# Editing a nanobody against an ArsR family transcriptional regulator

The starting design was a 119-residue nanobody (VHH) set against helices and loops of an ArsR family transcriptional regulator from Desulfovibrionales. The target sequence may represent just one domain of that protein.

Target sequence: MKTKPLKTRIVEVFKNGELLNARAIHEIVMYDYPSENYCCIKTIEDHLKSLKAVGILNEEGSYIDDDGKLVSTYRISEYGLDKLHKAS

Starting design: QLQLVESGGGLVQAGGSLRLSCTASGRTFGMGWFRQGPGKEREFVALIQWGYDTIYYADSVKGRFTISRDNAKNTLYLQMNSLKSEDTAVYYCAALEYNEPYGTLKRYWGKGTRVTVSS

A model of the two together, with the target as the first chain:
Amino acid sequence: MKTKPLKTRIVEVFKNGELLNARAIHEIVMYDYPSENYCCIKTIEDHLKSLKAVGILNEEGSYIDDDGKLVSTYRISEYGLDKLHKAS
Amino acid sequence: QLQLVESGGGLVQAGGSLRLSCTASGRTFGMGWFRQGPGKEREFVALIQWGYDTIYYADSVKGRFTISRDNAKNTLYLQMNSLKSEDTAVYYCAALEYNEPYGTLKRYWGKGTRVTVSS
């Protein structure tokens, strides 16, 4: 049972400094959010872009997957870690 | 390739207990159990994610099933108590392997172990 907003949970997923894409994040958090309409790949991608825009995440790479789709990969920034650490 | 070997399935009467085991051939990000009953889709049962110290259970098994791991043996367990006929299924071990260069988690499946609960 989830108790926090998806965007907040996504930031916490990055606490250990891992490089992650949207599909990996979905695999990690989907059990907290049973609604597929709320916790879907598209929504997670939008949150990642928003978190990058405000400086919490850095986009550190991208690659083309087997379907020809561009996949962005992210890691928490030093600013993001500082914000996460102070919120704890 | 990550390999998963399940054991411990069998025939048991309703109200009984079984313990399933799954041994992984390498390091995992997390491991869990899924099951597929006759004519049904595969469904989630329980999961442990070591990186976040989190354990999840499906509502249908809470209080009856307990998931655990023995790190020294690289083995995942599912203790199933108070079994019901609805628990009859093939139980699949699943594991997530982290691929850091691409930021991906890849899911691997075991071959499954059959659990039959007779009424």

All structures and effects on binding were computed predictions, not measurements. Residues are numbered sequentially along each chain, not by an antibody scheme.

Binder F29, Q49, Y52 and L105 gathered around target I28, while binder F44, L47 and Y56 lay against target Y31. Binder R107 formed a salt bridge with target E27. Beyond these helical residues, binder Y98 and G103 hydrogen-bonded to the backbone of a target loop at L19 and N21, and binder Y102 rested on target Y63 in a strand.

## L to Q at position 105 and R to Y at position 107

The modeled complex suggested that these edits greatly loosened binding relative to the starting design. Binder L105 had covered target A24 and I28, and R107 had paired with target E27 and hydrogen-bonded to Y31. The candidate could not be placed reliably. Losing either the nonpolar contact or the positive charge may have been responsible.

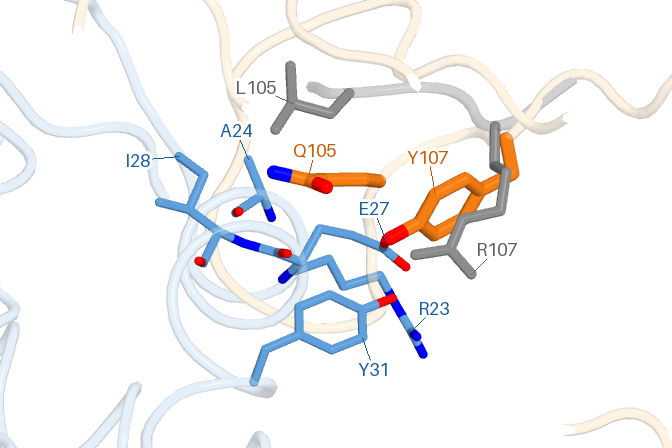
Binder L to Q at position 105 and R to Y at position 107 are laid onto the earlier pose, with old side chains gray, new ones orange, and target A24, E27, I28 and Y31 blue. Only one of the repeated predictions is pictured each time, with dashes for its possible hydrogen bonds; the text goes by what most predictions agree on, which may be fewer bonds.

## Y to F at position 56

This edit seemed not to matter for predicted binding and was not kept. Phenylalanine preserved the ring's contact with target Y31 and D32 but lacked the hydroxyl that had bonded to D32. That hydrogen bond apparently contributed little.

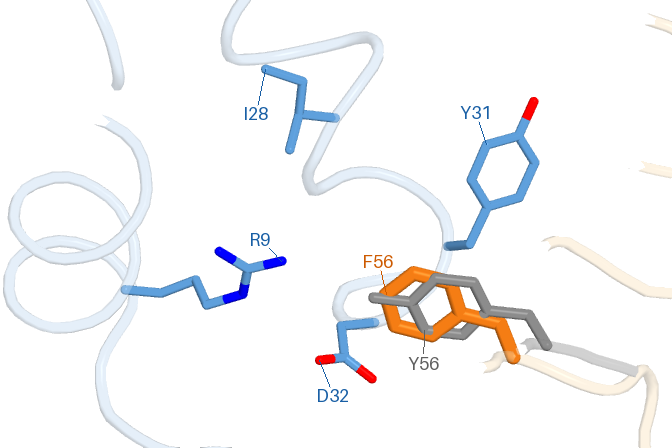
Binder Y to F at position 56 is shown with target Y31 and D32.

## L to R at position 96

With this edit introduced, binding was predicted to weaken. Binder L96 had only grazed target E27. Arginine might have paired with that acid, but the candidate had no dependable placement, perhaps because a long, charged side chain fitted poorly here.

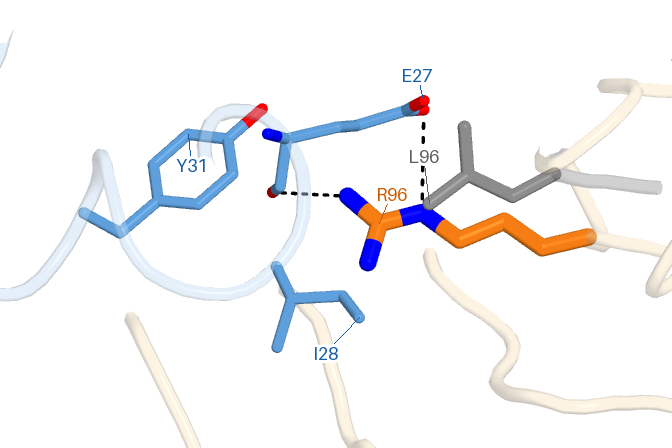
Binder L to R at position 96 is shown with target E27, I28 and Y31.

## Y to G at position 52 and T to R at position 104

Under these edits, the modeled interaction was disfavored. Binder Y52 had bonded to the backbone of target V13 and leaned on V13 and I28, while T104 had skimmed target N21, A24 and Y63. The new arrangement was uncertain, and either the missing ring or the added bulk and charge could have been at fault.

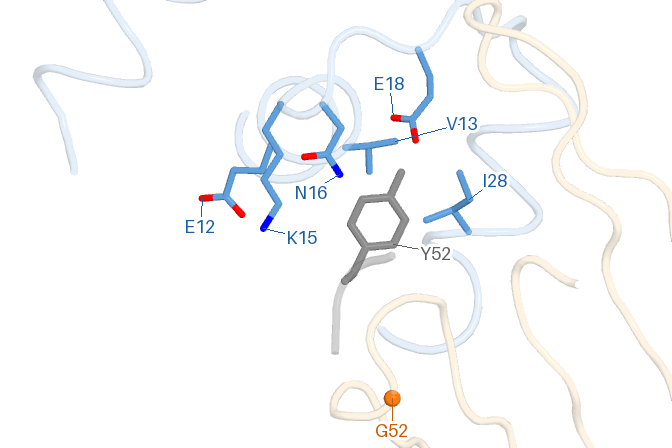
Binder Y to G at position 52 is laid onto the earlier pose beside target V13, K15 and I28.

## Y to S at position 52 and L to F at position 105

When this pair was modeled, the complex was destabilized. Both original residues had touched target I28. Serine may have been too short to reach it, or phenylalanine too bulky beside target A24, but no trustworthy pose emerged to distinguish these possibilities.

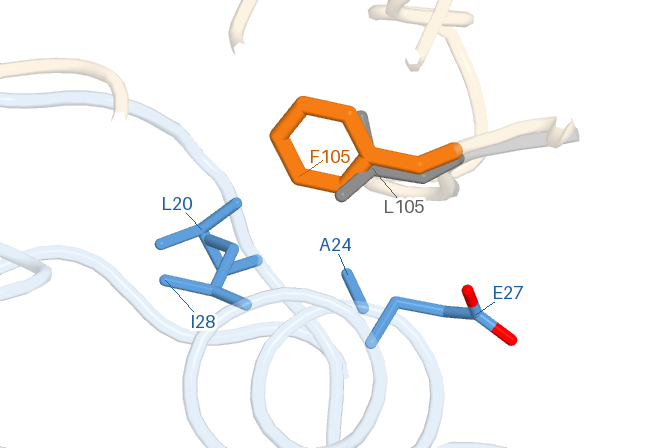
Binder L to F at position 105 is shown with target L20, A24, E27 and I28.

## F to S at position 29 and R to H at position 107

These edits seemed to hurt predicted binding. Serine removed a ring that had met target I28, and histidine, shorter than arginine and mostly neutral, was unlikely to preserve the salt bridge to target E27. The new contacts could not be established.

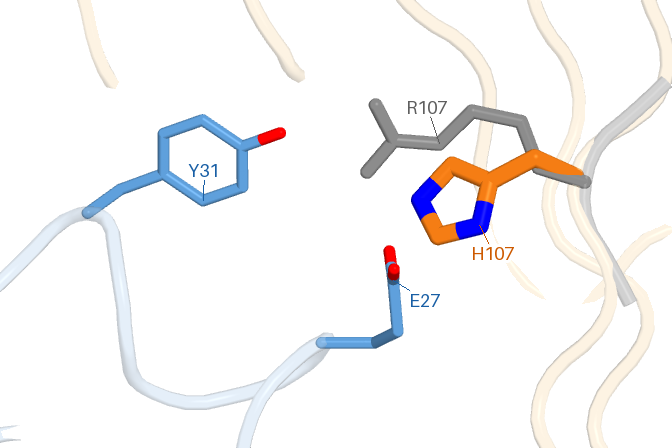
Binder R to H at position 107 is laid onto the earlier pose beside target E27 and Y31.

## Y to D at position 98 and P to A at position 101

Once these edits were introduced, binding was expected to weaken sharply. Binder Y98 had lain against target E18 and bonded to the L19 backbone, whereas P101 had only brushed L19. No reliable placement resulted. Aspartate may have been repelled by E18, although its effect was not separated from the alanine's.

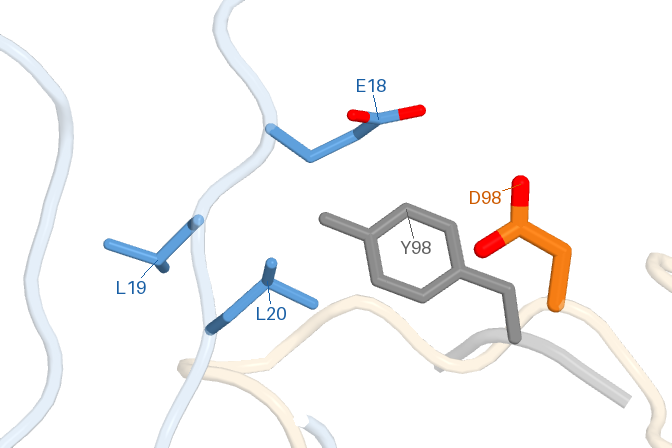
Binder Y to D at position 98 is laid onto the earlier pose beside target E18, L19 and L20.

## L to F at position 47 and Y to A at position 102

In this candidate, the computed interaction was disfavored. Binder L47 had contacted target Y31, and Y102 had met target Y63. Crowding at the first site or loss of aromatic packing at the second was plausible, but the pose was unresolved. The starting design remained the best design so far.

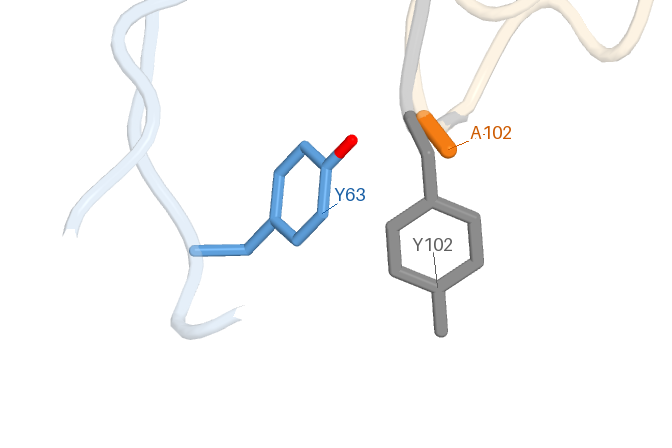
Binder Y to A at position 102 is shown with target Y63.

## Q to H at position 49 and P to V at position 101

When these edits were modeled, the complex was stabilized, and both were carried forward. Binder H49 stayed against target I28 but gave up glutamine's bond to its backbone. V101, like the proline, only brushed target L19. Elsewhere, binder F29 gained contact with target E18, and binder L96 and L105 with target E27. This suggested a closer overall fit, which this candidate alone could not assign to either edit.

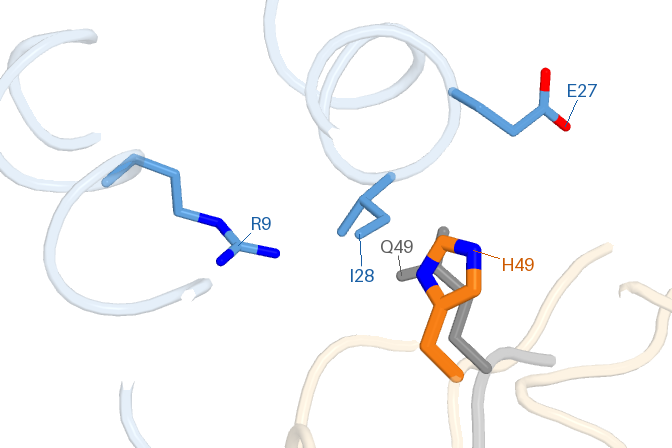
Binder Q to H at position 49 is shown with target R9, E27 and I28.

## V to P at position 101

The modeled complex suggested that this reversal loosened binding against the best design so far. Either residue made only marginal contact with target L19, but binder Y56 lost its packing against target Y31. Valine therefore appeared to help when H49 was present, possibly by allowing a loop shape that proline restricted.

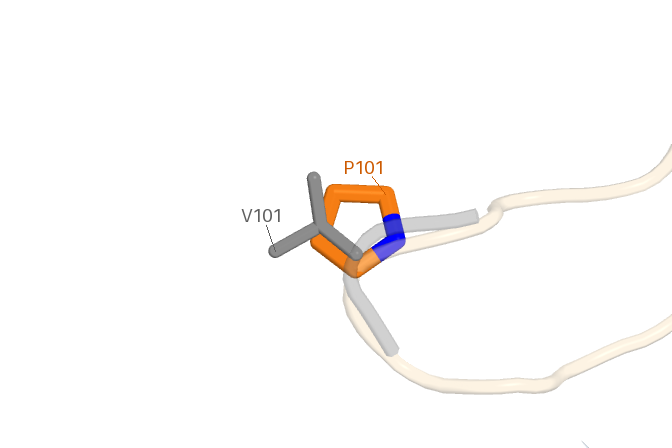
Binder V to P at position 101 is shown with no target residue near enough to draw.

## F to M at position 29 and Y to L at position 56

This pair seemed to harm predicted binding. Binder M29 kept contact with target E18 but lost I28. L56 still met target Y31 and D32, without the tyrosine's hydrogen bonds to R9 and D32. Binder R107 gained packing against target Y31, while L96 and L105 came away from target E27. Since the hydroxyl at position 56 had earlier been dispensable, losing one or both rings was a likelier cause.

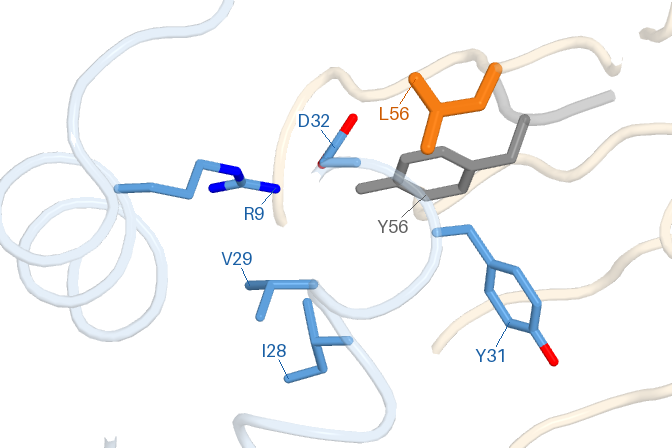
Binder Y to L at position 56 is shown with target R9, Y31 and D32.

## T to V at position 54 and V to P at position 101

With both edits in place, binding was predicted to weaken greatly. Binder T54 had been at the fringe of target D32, and V101 at that of target L19. The candidate could not be positioned with confidence. Proline alone had cost less, suggesting that replacing threonine's hydroxyl with a methyl added to the damage.

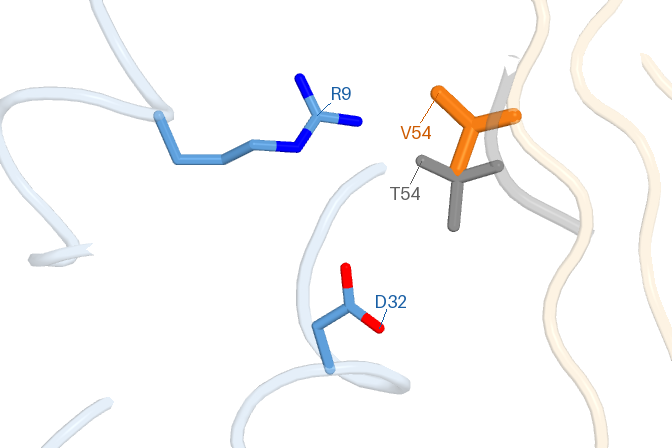
Binder T to V at position 54 is shown with target R9 and D32.

## Y to Q at position 52

Under this edit, the predicted interaction was strongly favored, and the candidate became the best design so far. Tyrosine had by then been resting on target V13 and K15. Glutamine kept the bond to the V13 backbone, added one to target R9 and lay against I28. Neighboring binder D53 gained a salt bridge with target K15, although F29 left target E18. A slimmer, flexible amide probably suited this partly charged patch and left K15 free to pair.

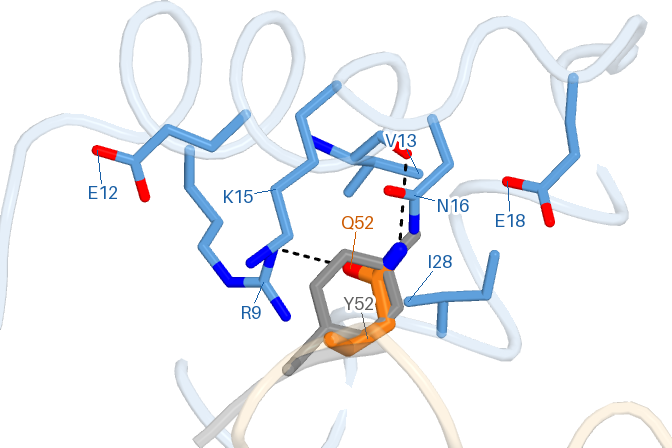
Binder Y to Q at position 52 is shown with target R9, V13, K15 and I28.

## L to V at position 96

When this edit was modeled, the complex was markedly destabilized. Valine still touched target E27, but binder Q52 lost its bond to target R9, D53 its salt bridge to target K15, and Y102 a backbone hydrogen bond to target Y63. The shorter, beta-branched residue may have shifted the whole binder. With arginine also disfavored, leucine's shape seemed important.

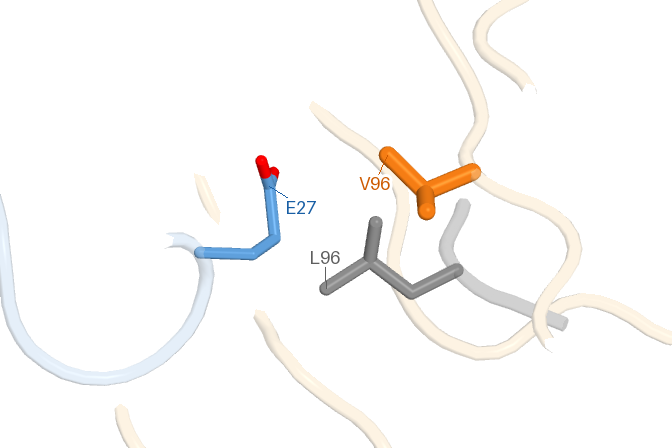
Binder L to V at position 96 is shown with target E27.

## T to I at position 54

The model suggested that this edit loosened binding. Isoleucine, like threonine, hardly reached target R9. Binder Y56 gained a bond to the target I28 backbone, but Y98 lost contact with target L20, and Y102 lost its backbone bond to target Y63. Local contacts did not explain these distant changes.

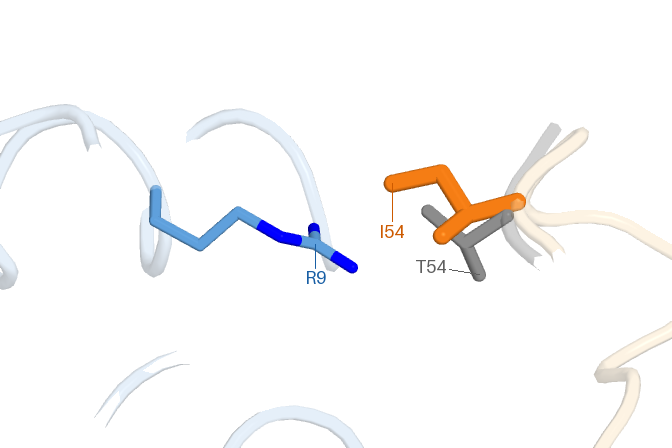
Binder T to I at position 54 is shown with target R9.

## T to D at position 54

This edit seemed to hurt computed binding. Aspartate turned a glancing contact with target R9 into a salt bridge, yet binder Y102 again lost its backbone bond to target Y63. As nonpolar and acidic replacements both fared poorly, threonine may have helped to hold its loop in shape.

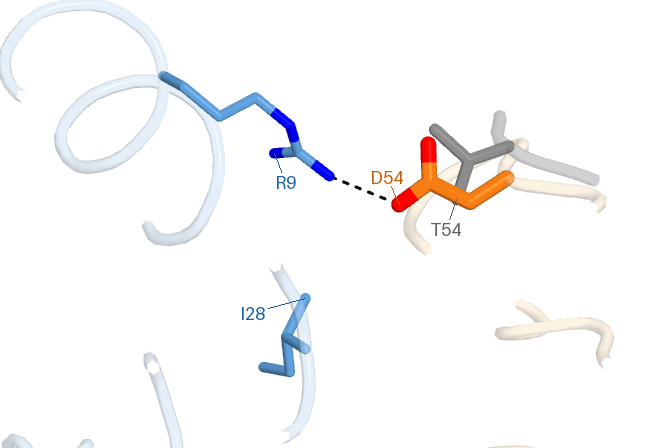
Binder T to D at position 54 is shown with target R9 and I28.

## F to V at position 29

With valine introduced, binding was expected to weaken substantially. Binder F29 had rested on target I28, whereas V29 made no consistent contact, probably for lack of reach. Binder F34 gained packing with target Y31, Q52 a backbone bond to target K15, and Y56 a bond to the target I28 backbone. These gains apparently did not compensate. Binder Y98 also left target L20, and Y102 lost its backbone bond to target Y63.

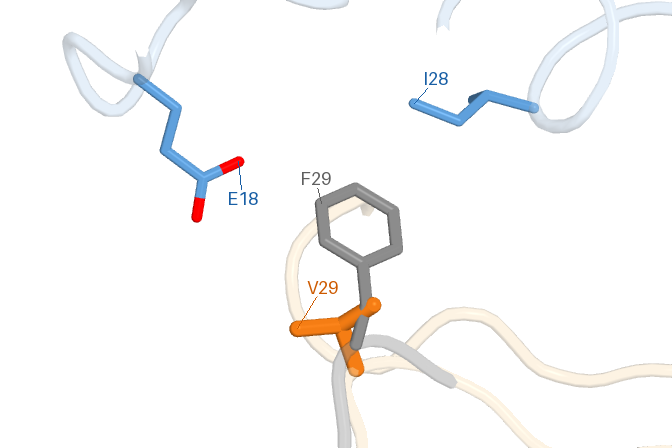
Binder F to V at position 29 is shown with target E18 and I28.

## The resulting design

The best design overall carried Q to H at position 49, Y to Q at position 52 and P to V at position 101. It was predicted to bind far better than the start, with a confidently modeled interface.

Final sequence: QLQLVESGGGLVQAGGSLRLSCTASGRTFGMGWFRQGPGKEREFVALIHWGQDTIYYADSVKGRFTISRDNAKNTLYLQMNSLKSEDTAVYYCAALEYNEVYGTLKRYWGKGTRVTVSS

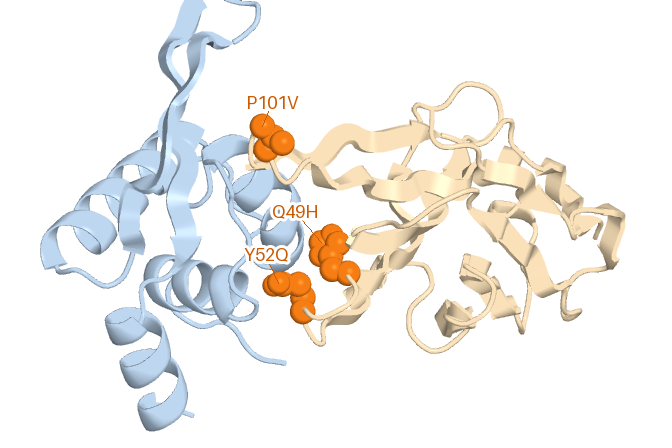
The whole final complex is shown with the target pale blue, the binder pale orange and the side chains that differ from the start as orange spheres.

## What the target wanted from a binder

The predictions favored close packing around the target's helical I28 and Y31, supplied by binder F29, H49 and L105 at the first and F44, L47 and Y56 at the second. Phenylalanine served about as well at position 56 in the starting design. Polar contacts surrounded this core: binder Q52 with target R9 and V13, D53 with target K15, and R107 with target E27. Aromatic binder Y98 and Y102 held the target's loop and strand, aided by backbone bonds from G51 and G103 to target N16 and N21.

The models also preferred leucine at binder position 96, threonine at 54 and valine over proline at 101, despite their limited direct contact. They argued against shrinking F29, and against replacing T54 even to gain a salt bridge. Changes to L47, Y98, Y102, T104, L105 and R107, and very small residues at 52, were disfavored only in paired edits, so the case for avoiding each one was less certain.